User: The target is a nitroreductase family deazaflavin-dependent oxidoreductase from Ktedonobacterales, possibly one domain of it. The binder is a nanobody.
Target sequence: MPQTDQPLNQDIIRDFRENNGHIRGTSPLSEPFKGVQLLLLHTRGAHSGLERVNPVAYLADENRLLIIASDAGGPKHPAWFRNVLVHPEEVSVELGTETFAVRAKVLEGEERETFFQRMSALFPVFLDYQQKAYPRLIPVVELIRQTGELL
Starting nanobody: EVQLQASGGGFVQPGGSLRLSCAASGYLSSKHIVGWFRQAPGKEREFVSAIVLNSSGYTYYADSVKGRFTISRDNSKNTVYLQMNSLRAEDTATYYCAPRPLFFFSVFDTDSDYWGQGTQVTVSS

Predicted starting complex, target first:
Amino acid sequence: MPQTDQPLNQDIIRDFRENNGHIRGTSPLSEPFKGVQLLLLHTRGAHSGLERVNPVAYLADENRLLIIASDAGGPKHPAWFRNVLVHPEEVSVELGTETFAVRAKVLEGEERETFFQRMSALFPVFLDYQQKAYPRLIPVVELIRQTGELL
Amino acid sequence: EVQLQASGGGFVQPGGSLRLSCAASGYLSSKHIVGWFRQAPGKEREFVSAIVLNSSGYTYYADSVKGRFTISRDNSKNTVYLQMNSLRAEDTATYYCAPRPLFFFSVFDTDSDYWGQGTQVTVSS
Repeated sequence: MPQTDQPLNQDIIRDFRENNGHIRGTSPLSEPFKGVQLLLLHTRGAHSGLERVNPVAYLADENRLLIIASDAGGPKHPAWFRNVLVHPEEVSVELGTETFAVRAKVLEGEERETFFQRMSALFPVFLDYQQKAYPRLIPVVELIRQTGELL
Repeated sequence: EVQLQASGGGFVQPGGSLRLSCAASGYLSSKHIVGWFRQAPGKEREFVSAIVLNSSGYTYYADSVKGRFTISRDNSKNTVYLQMNSLRAEDTATYYCAPRPLFFFSVFDTDSDYWGQGTQVTVSS
């Protein structure tokens, strides 16, 4: 049983890591994500205190990374979003072959709407998710690379 | 979204068998996976088994239950079953089932707030 990861995500995580951050669809669980831009989000569990790894779809906009806490339109935010808020200093990503710390910024107002619309242009299902999630507003989160220049 | 209800728990002797049911109240498509999870008092919820609902029908099992548990789907009743054989005291837990869309960037997250009501399985020692 996983100490830090959910077993069903392990097939996706393995596909990601074995293929330099590209999903090749090597298992039934990873196949639907073949060719989808995913990152691996590392967080500290808000309840468990354990390290968690979640595959998450992202939008790259120039040097900005955006992710959406959709939970498939469910009535509550995904657990990784709470983990990010509770342990903001323990957030990192694997992107391609790199691993780096990030600071999470929850977008608000027009900026949130702009990037939600851009993600929805790529994946129209997010519009359905937002309607389904009502009254929950699905968060859009920017992941800001921390270079560690003060280390 | 689809709601799932776990049932079929009970009391059983070590070495005995139980079959749990996970009945869907809504549409389950070939683009879903259904997972079984369990939680013993004072412990974290853990993965037990899952079935992909596409034509492949792939199944997954935690190492602790391989060879003893079998997950299956009833084509006519929109229901997923967990057949639990050779039960042991450590299988005592509340069992939950949950759906996730296979395709839409929602993967299982054991820290999720929603699991519905579970069904109690107690294996007497």
How does the starting design sit on the target?

Expert: The modelling gives it no confident pose, so none of its contacts can be named. Structures and outcomes here are all computed, not measured, and experiments could disagree. Residues are counted sequentially along each chain, not by an antibody numbering scheme. The starting design is the first reference.

User: Take p.Phe103Tyr with p.Val107Ser, both in the third CDR loop, CDR3. The old contacts are unknown. Is the pair predicted to help or hurt?

Expert: Neither; the prediction is about level, and the reference stays. Both replacements add a hydroxyl, but there is still no confident pose to show whether the target meets either one.

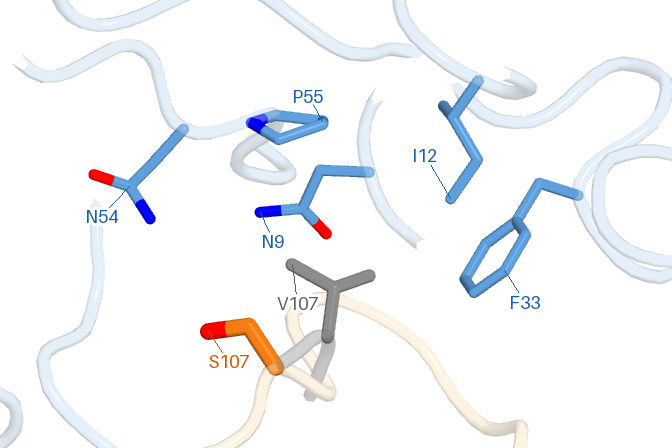
The p.Val107Ser replacement, with the old side chain in gray, the new one in orange and the target's Asn9, Ile12, Phe33, Asn54 and Pro55 in blue. Here and below, any dashes link polar atoms that lie close in one sampled model; a bond that most other predictions lack is treated as absent in the text.

User: Next, p.Leu102Trp and p.Ser106Arg, also in CDR3, again with no known contacts beforehand. Would this variant be predicted to outcompete the reference for the target?

Expert: No, plausibly it would lose, so the reference stays. Both new side chains are much larger, and Arg adds positive charge. Without a confident pose, the cause can't be assigned to either.

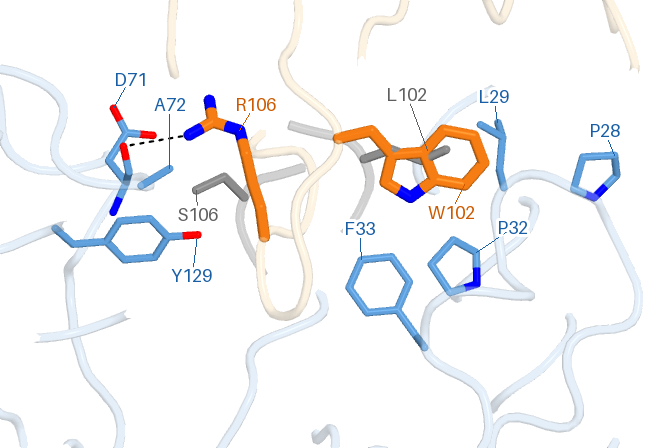
The p.Leu102Trp and p.Ser106Arg replacements near the target's Pro32, Phe33, Asp71 and Tyr129.

User: Judge p.Leu102Arg, p.Phe105Gly and p.Phe108Met, all in CDR3 and all without known contacts. Does predicted binding drop?

Expert: Yes, it drops, and the reference is kept. Together they remove two aromatic rings and put a charge where Leu was, which may cost greasy contact. No confident pose confirms that.

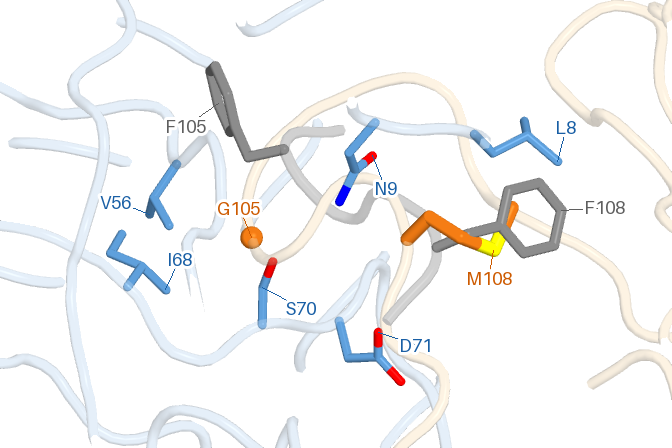
The p.Phe105Gly and p.Phe108Met replacements, with the old binder laid onto the new pose, near the target's Leu8, Asn9, Ser70 and Asp71.

User: Consider p.Val52Tyr in CDR2 with p.Val107Thr and p.Asp109Val in CDR3. Contacts are still unknown. Would you expect them to help the binder engage the target?

Expert: No, the prediction is that they hinder engagement, and the reference stays. One replacement enlarges a side chain, one adds a hydroxyl and one removes a negative charge. Nothing in the modelling separates them.

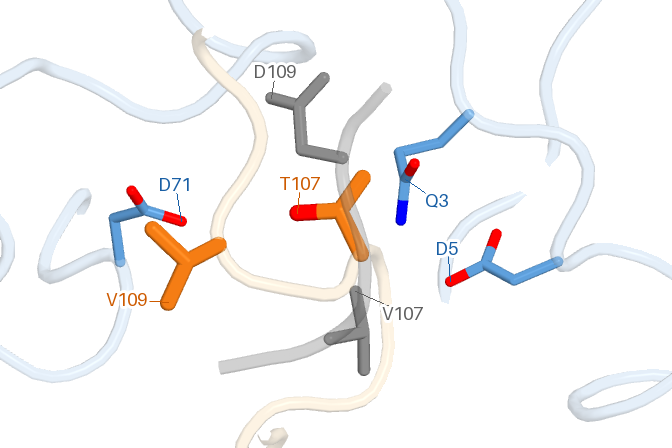
The p.Val107Thr and p.Asp109Val replacements, with the old binder laid onto the new pose, near the target's Gln3, Asp5 and Asp71.

User: What is the predicted net effect on binding of p.Gly57Arg and p.Tyr58Phe, neighbours in CDR2 with no known contacts?

Expert: A net loss, so the reference is unchanged. The variant gains a bulky positive charge and loses Tyr's hydroxyl. Which matters more is unresolved, as the pose is not confident.

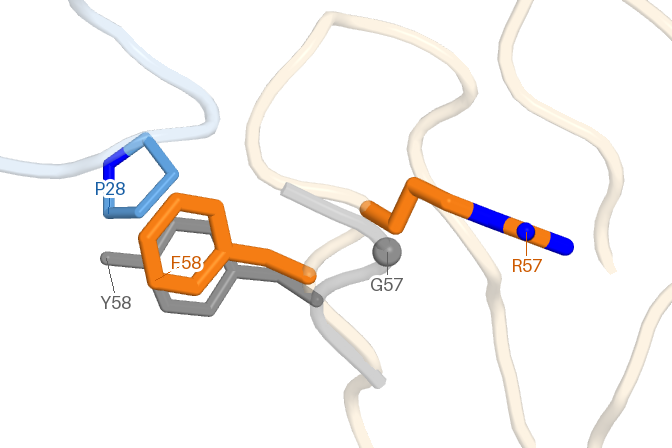
The p.Gly57Arg and p.Tyr58Phe replacements near the target's Pro28.

User: Now p.Ile33Asn in CDR1, p.Tyr58Phe in CDR2 and p.Phe104Gly in CDR3, with nothing known of the old contacts. True or false: this variant is predicted to bind less well than the reference.

Expert: True, it is predicted to bind less well, and the reference holds. Two large hydrophobic side chains give way to a polar one and to none at all. That may weaken packing, though no confident pose shows it.

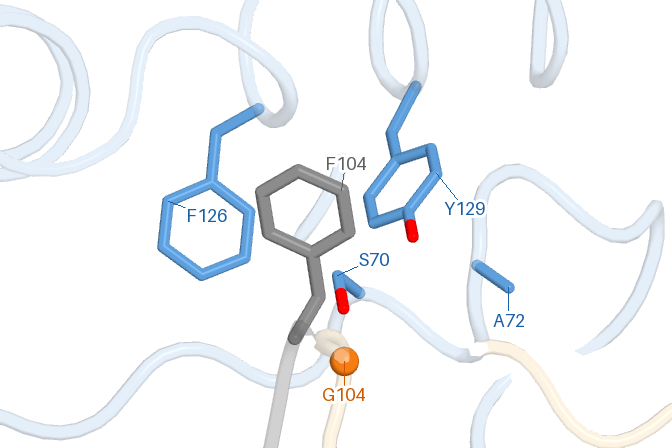
The p.Phe104Gly replacement, with the old binder laid onto the new pose, near the target's Ser70, Ala72, Phe126 and Tyr129.

User: Back in CDR3, does p.Phe103Leu with p.Val107Thr help or hurt in the predictions? Again, the old contacts are unknown.

Expert: Neither; the two designs look about equal, and the reference stays. Leu keeps position 103 hydrophobic without the ring, but the contacts remain too uncertain to interpret.

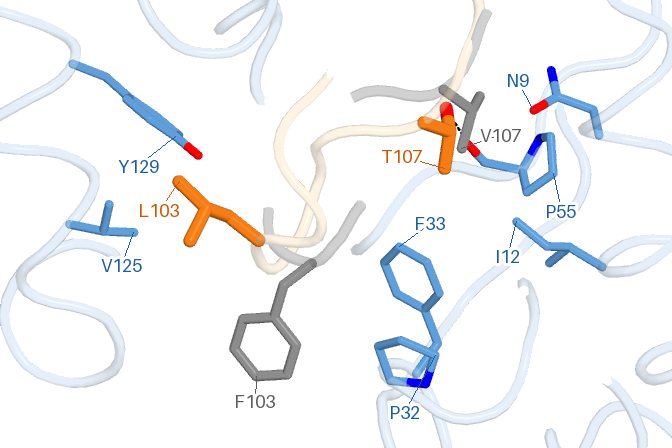
The p.Phe103Leu and p.Val107Thr replacements near the target's Pro32, Phe33, Pro55 and Tyr129.

User: Would p.Phe104Pro, p.Thr110Ala and p.Ser112Asp, all in CDR3 and previously without known contacts, be predicted to outcompete the reference?

Expert: Yes, plausibly it would, and this variant becomes the reference. Now there is a confident pose. Pro104 packs against the target's Tyr129, Ala110 lies lightly near Asp5 and Arg52, and Asp112's side chain hydrogen-bonds to the backbone of Ala79. That polar bond may contribute, but the three replacements are not separated.

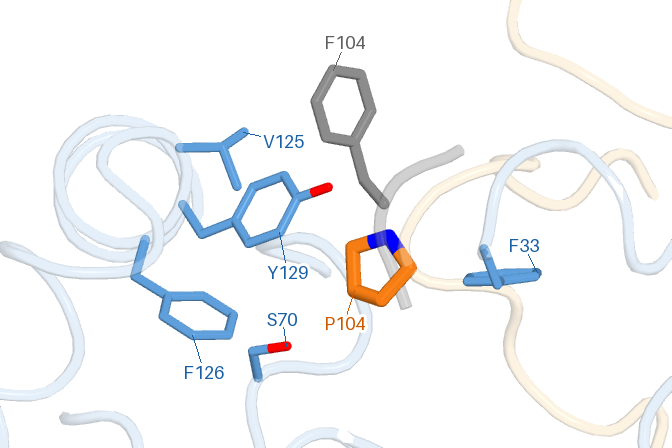
The p.Phe104Pro replacement near the target's Phe33, Ser70, Phe126 and Tyr129.

User: Judge p.Phe103Thr alone. Phe103 packs on the target's Phe33 and Phe123, and its backbone hydrogen-bonds to Tyr129. Does predicted binding drop?

Expert: No, it climbs, and the variant is the new reference. Thr103 hydrogen-bonds to Tyr129 while the pose shifts: Pro104 leaves Tyr129 for Phe33 and Val36, and Phe105 pairs backbone to backbone with Ala72. A smaller, polar residue probably lets the loop settle better here.

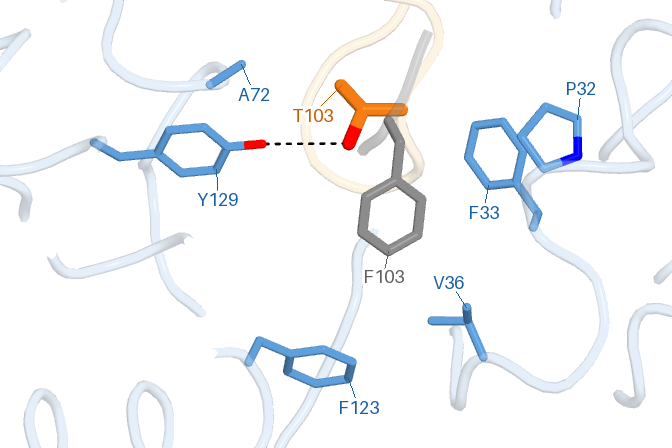
The p.Phe103Thr replacement near the target's Phe33, Val36, Ala72 and Tyr129.

User: Take p.Tyr58Trp in CDR2 and p.Arg100Lys in CDR3. Tyr58 packs on the target's Pro28, and Arg100 forms a salt bridge with Asp71. Would you expect them to help engagement?

Expert: No, predicted engagement seems unaffected, and the reference stays. Trp58 still packs on Pro28 and Lys100 still pairs with Asp71. Aromaticity and charge are both conserved, which probably explains the tie.

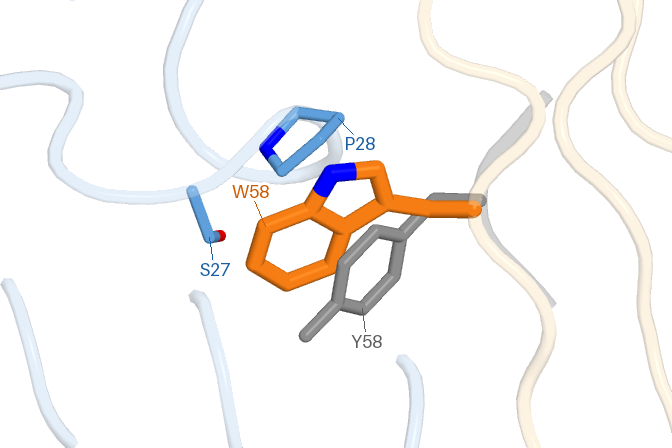
The p.Tyr58Trp replacement near the target's Ser27 and Pro28.

User: What is the predicted net effect of p.Val52Ile in CDR2 with p.Val107Thr in CDR3? Val52 has no steady contact, while Val107 packs on the target's Phe33.

Expert: A net gain, so this variant becomes the reference. Ile52 now packs on Pro28 and Leu29, while Thr107 only grazes Asn9, Asn54 and Pro55. Ile's extra bulk probably helps fill that greasy patch, though the pair was judged together.

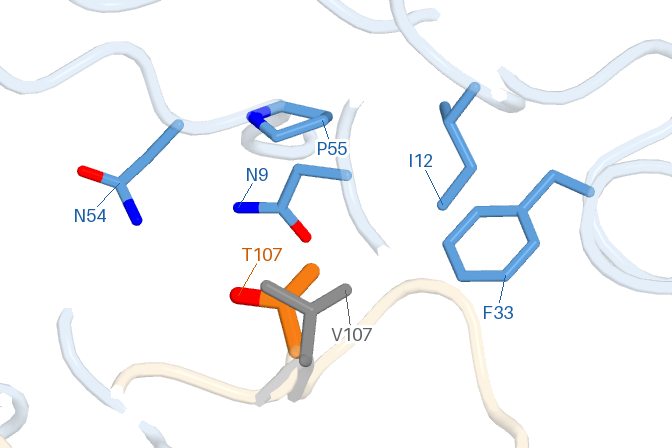
The p.Val107Thr replacement near the target's Asn9, Phe33, Asn54 and Pro55.

User: Consider p.Ile33Phe in CDR1, where Ile33 packs on the target's Leu8. True or false: the variant is predicted to bind less well than the reference.

Expert: False; it is predicted to bind about as well, and the reference stays. Phe33 still packs on Leu8. Elsewhere, Asp109 gains a salt bridge with Arg52, but Ile52 loses its packing and Ser106 its hydrogen bond to Asp71, so gains and losses may cancel.

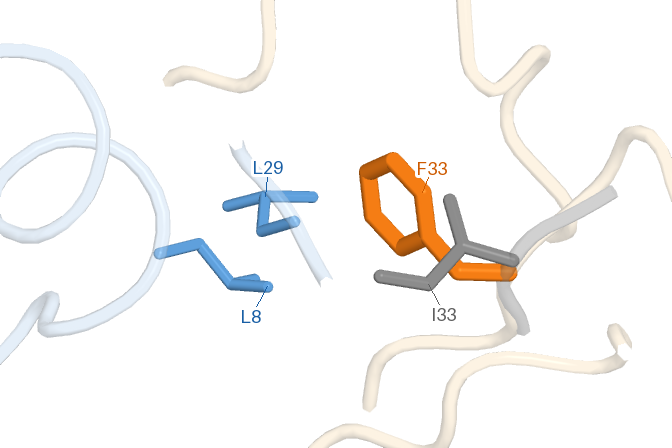
The p.Ile33Phe replacement near the target's Leu8 and Leu29.

User: Does p.Tyr58Ala in CDR2 with p.Pro104Phe in CDR3 help or hurt in the predictions? Tyr58 packs on the target's Pro28, and Pro104 on Phe33 and Val36.

Expert: It hurts, and the reference is kept. Ala58 still touches Pro28, and Phe104 even adds Phe123, but Ser106 loses its hydrogen bond to Asp71. Ala's smaller surface may weaken the Pro28 contact; the contacts don't settle how much each replacement matters.

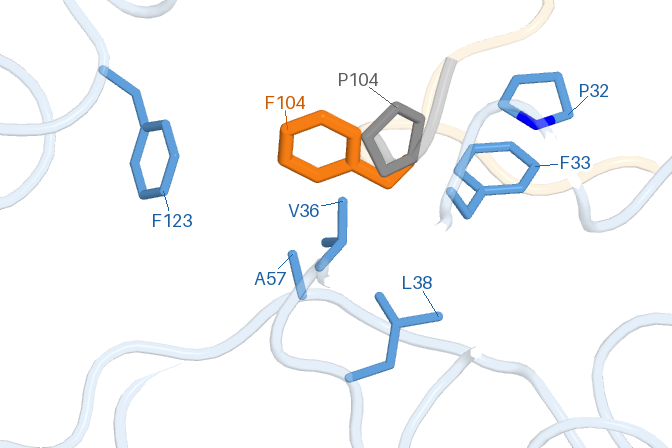
The p.Pro104Phe replacement near the target's Phe33, Val36 and Phe123.

User: Now p.Ser106Ala, p.Phe108Tyr and p.Asp111Glu, all in CDR3. Ser106 hydrogen-bonds to the target's Asp71, Phe108 packs on Leu8 with a backbone bond to Gln6, and Asp111 has a salt bridge with Arg52. Would this variant be predicted to outcompete the reference?

Expert: Yes, plausibly it would, and it becomes the reference. Ala106 gives up the bond to Asp71, but Tyr108 packs on Leu8, Ile12, Leu29 and Phe33. Glu111 keeps the salt bridge and adds a hydrogen bond to Ser48. The wider aromatic packing probably outweighs the lost bond, though no replacement is isolated.

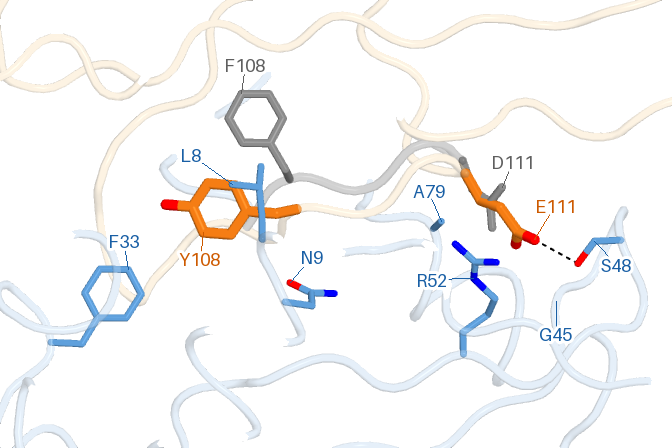
The p.Phe108Tyr and p.Asp111Glu replacements near the target's Leu8, Phe33, Ser48 and Arg52.

User: Judge p.Leu102Tyr, p.Glu111Tyr and p.Asp113Glu in CDR3. Leu102 packs on the target's Pro32 and Phe33, Glu111 pairs with Arg52 and bonds to Ser48, and Asp113 has a salt bridge with Lys76. Does predicted binding drop?

Expert: Yes, it drops by a wide margin, and the reference stays. Tyr102 packs on Leu29 and Pro32, Tyr111 holds Arg52 without a charge, and Glu113 only brushes Lys76. The pose shifts, and Tyr60 loses Pro7 and Asp11. Losing two salt bridges is a likely cause, but the three replacements can't be told apart.

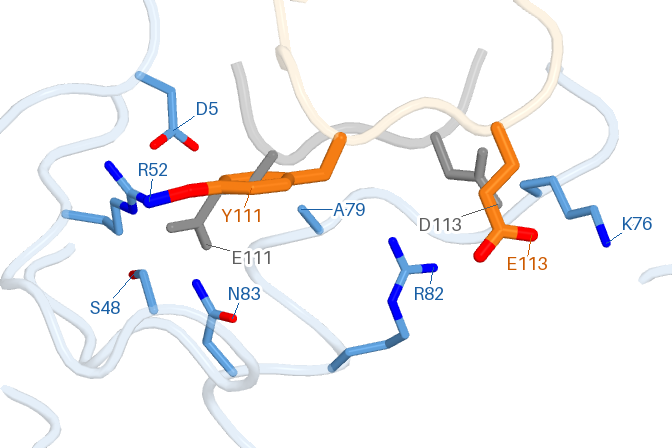
The p.Glu111Tyr and p.Asp113Glu replacements near the target's Asp5, Ser48, Arg52 and Lys76.

User: Take p.Thr107Asp and p.Asp113Asn in CDR3. Thr107 packs on the target's Asn54 with a backbone bond to Asp71, and Asp113 has its salt bridge with Lys76. Would you expect them to help engagement?

Expert: Yes, the prediction is that they help, and this variant becomes the reference. Asp107 hydrogen-bonds to Asn9 and Asn54, while Asn113 gives up the salt bridge. Glu111 also loses Ser48, and Asp109 sits near the like-charged Asp5. The new polar bonds may outweigh these costs, though the pair is not separated.

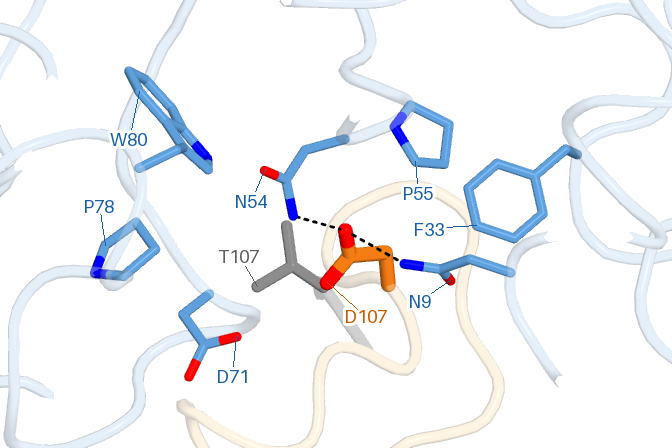
The p.Thr107Asp replacement near the target's Asn9, Asn54, Pro55 and Asp71.

User: Which design is best overall, and what does this target want from a binder?

Expert: The last variant is the overall best, predicted to be far better than the starting design and with a confident modelled interface.
Final nanobody: EVQLQASGGGFVQPGGSLRLSCAASGYLSSKHIVGWFRQAPGKEREFVSAIILNSSGYTYYADSVKGRFTISRDNSKNTVYLQMNSLRAEDTATYYCAPRPLTPFADYDAEDNYWGQGTQVTVSS

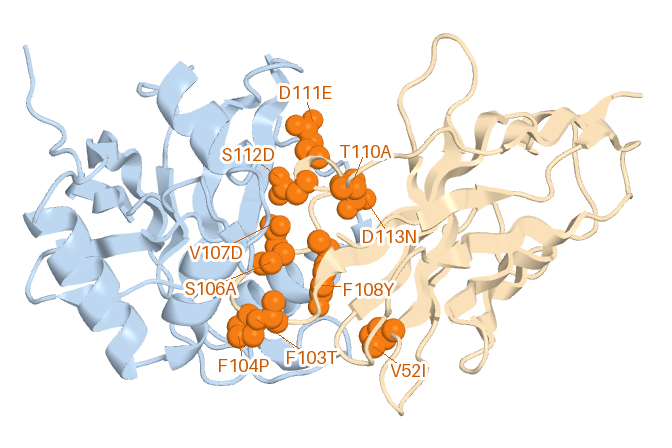
The whole final complex, with the target in pale blue, the binder in pale orange and the side chains that differ from the start as orange spheres.

The predictions favor a CDR3 that carries most of the interface, supported by CDR2. Phe105 fills a pocket lined by the target's Ala57, Phe123, Val125, Phe126 and Tyr129, and the one variant lacking it was worse, though other replacements came with it. Leu102 is best left alone: Trp, Arg and Tyr all appeared in losing variants. Position 103 favors Thr, the clearest lesson because it was tested alone. At 104, Pro looks better than Gly or Phe, with less certainty.

Tyr108 suits the greasy patch around Leu8, Ile12 and Leu29. In CDR2, Ile52 and an aromatic at 58 suit Pro28; Trp58 held level, while Phe58 and Ala58 appeared only in losing combinations.

Charge should match its partner: positive at 100 for Asp71, negative at 109 and 111 for Arg52. Asp107 suits Asn9 and Asn54. The salt bridge from 113 to Lys76 seems dispensable, since Asn113 came with a gain. What to avoid, on this evidence, is an uncharged residue facing Arg52 or bulk at 102, though both cautions rest on combined replacements.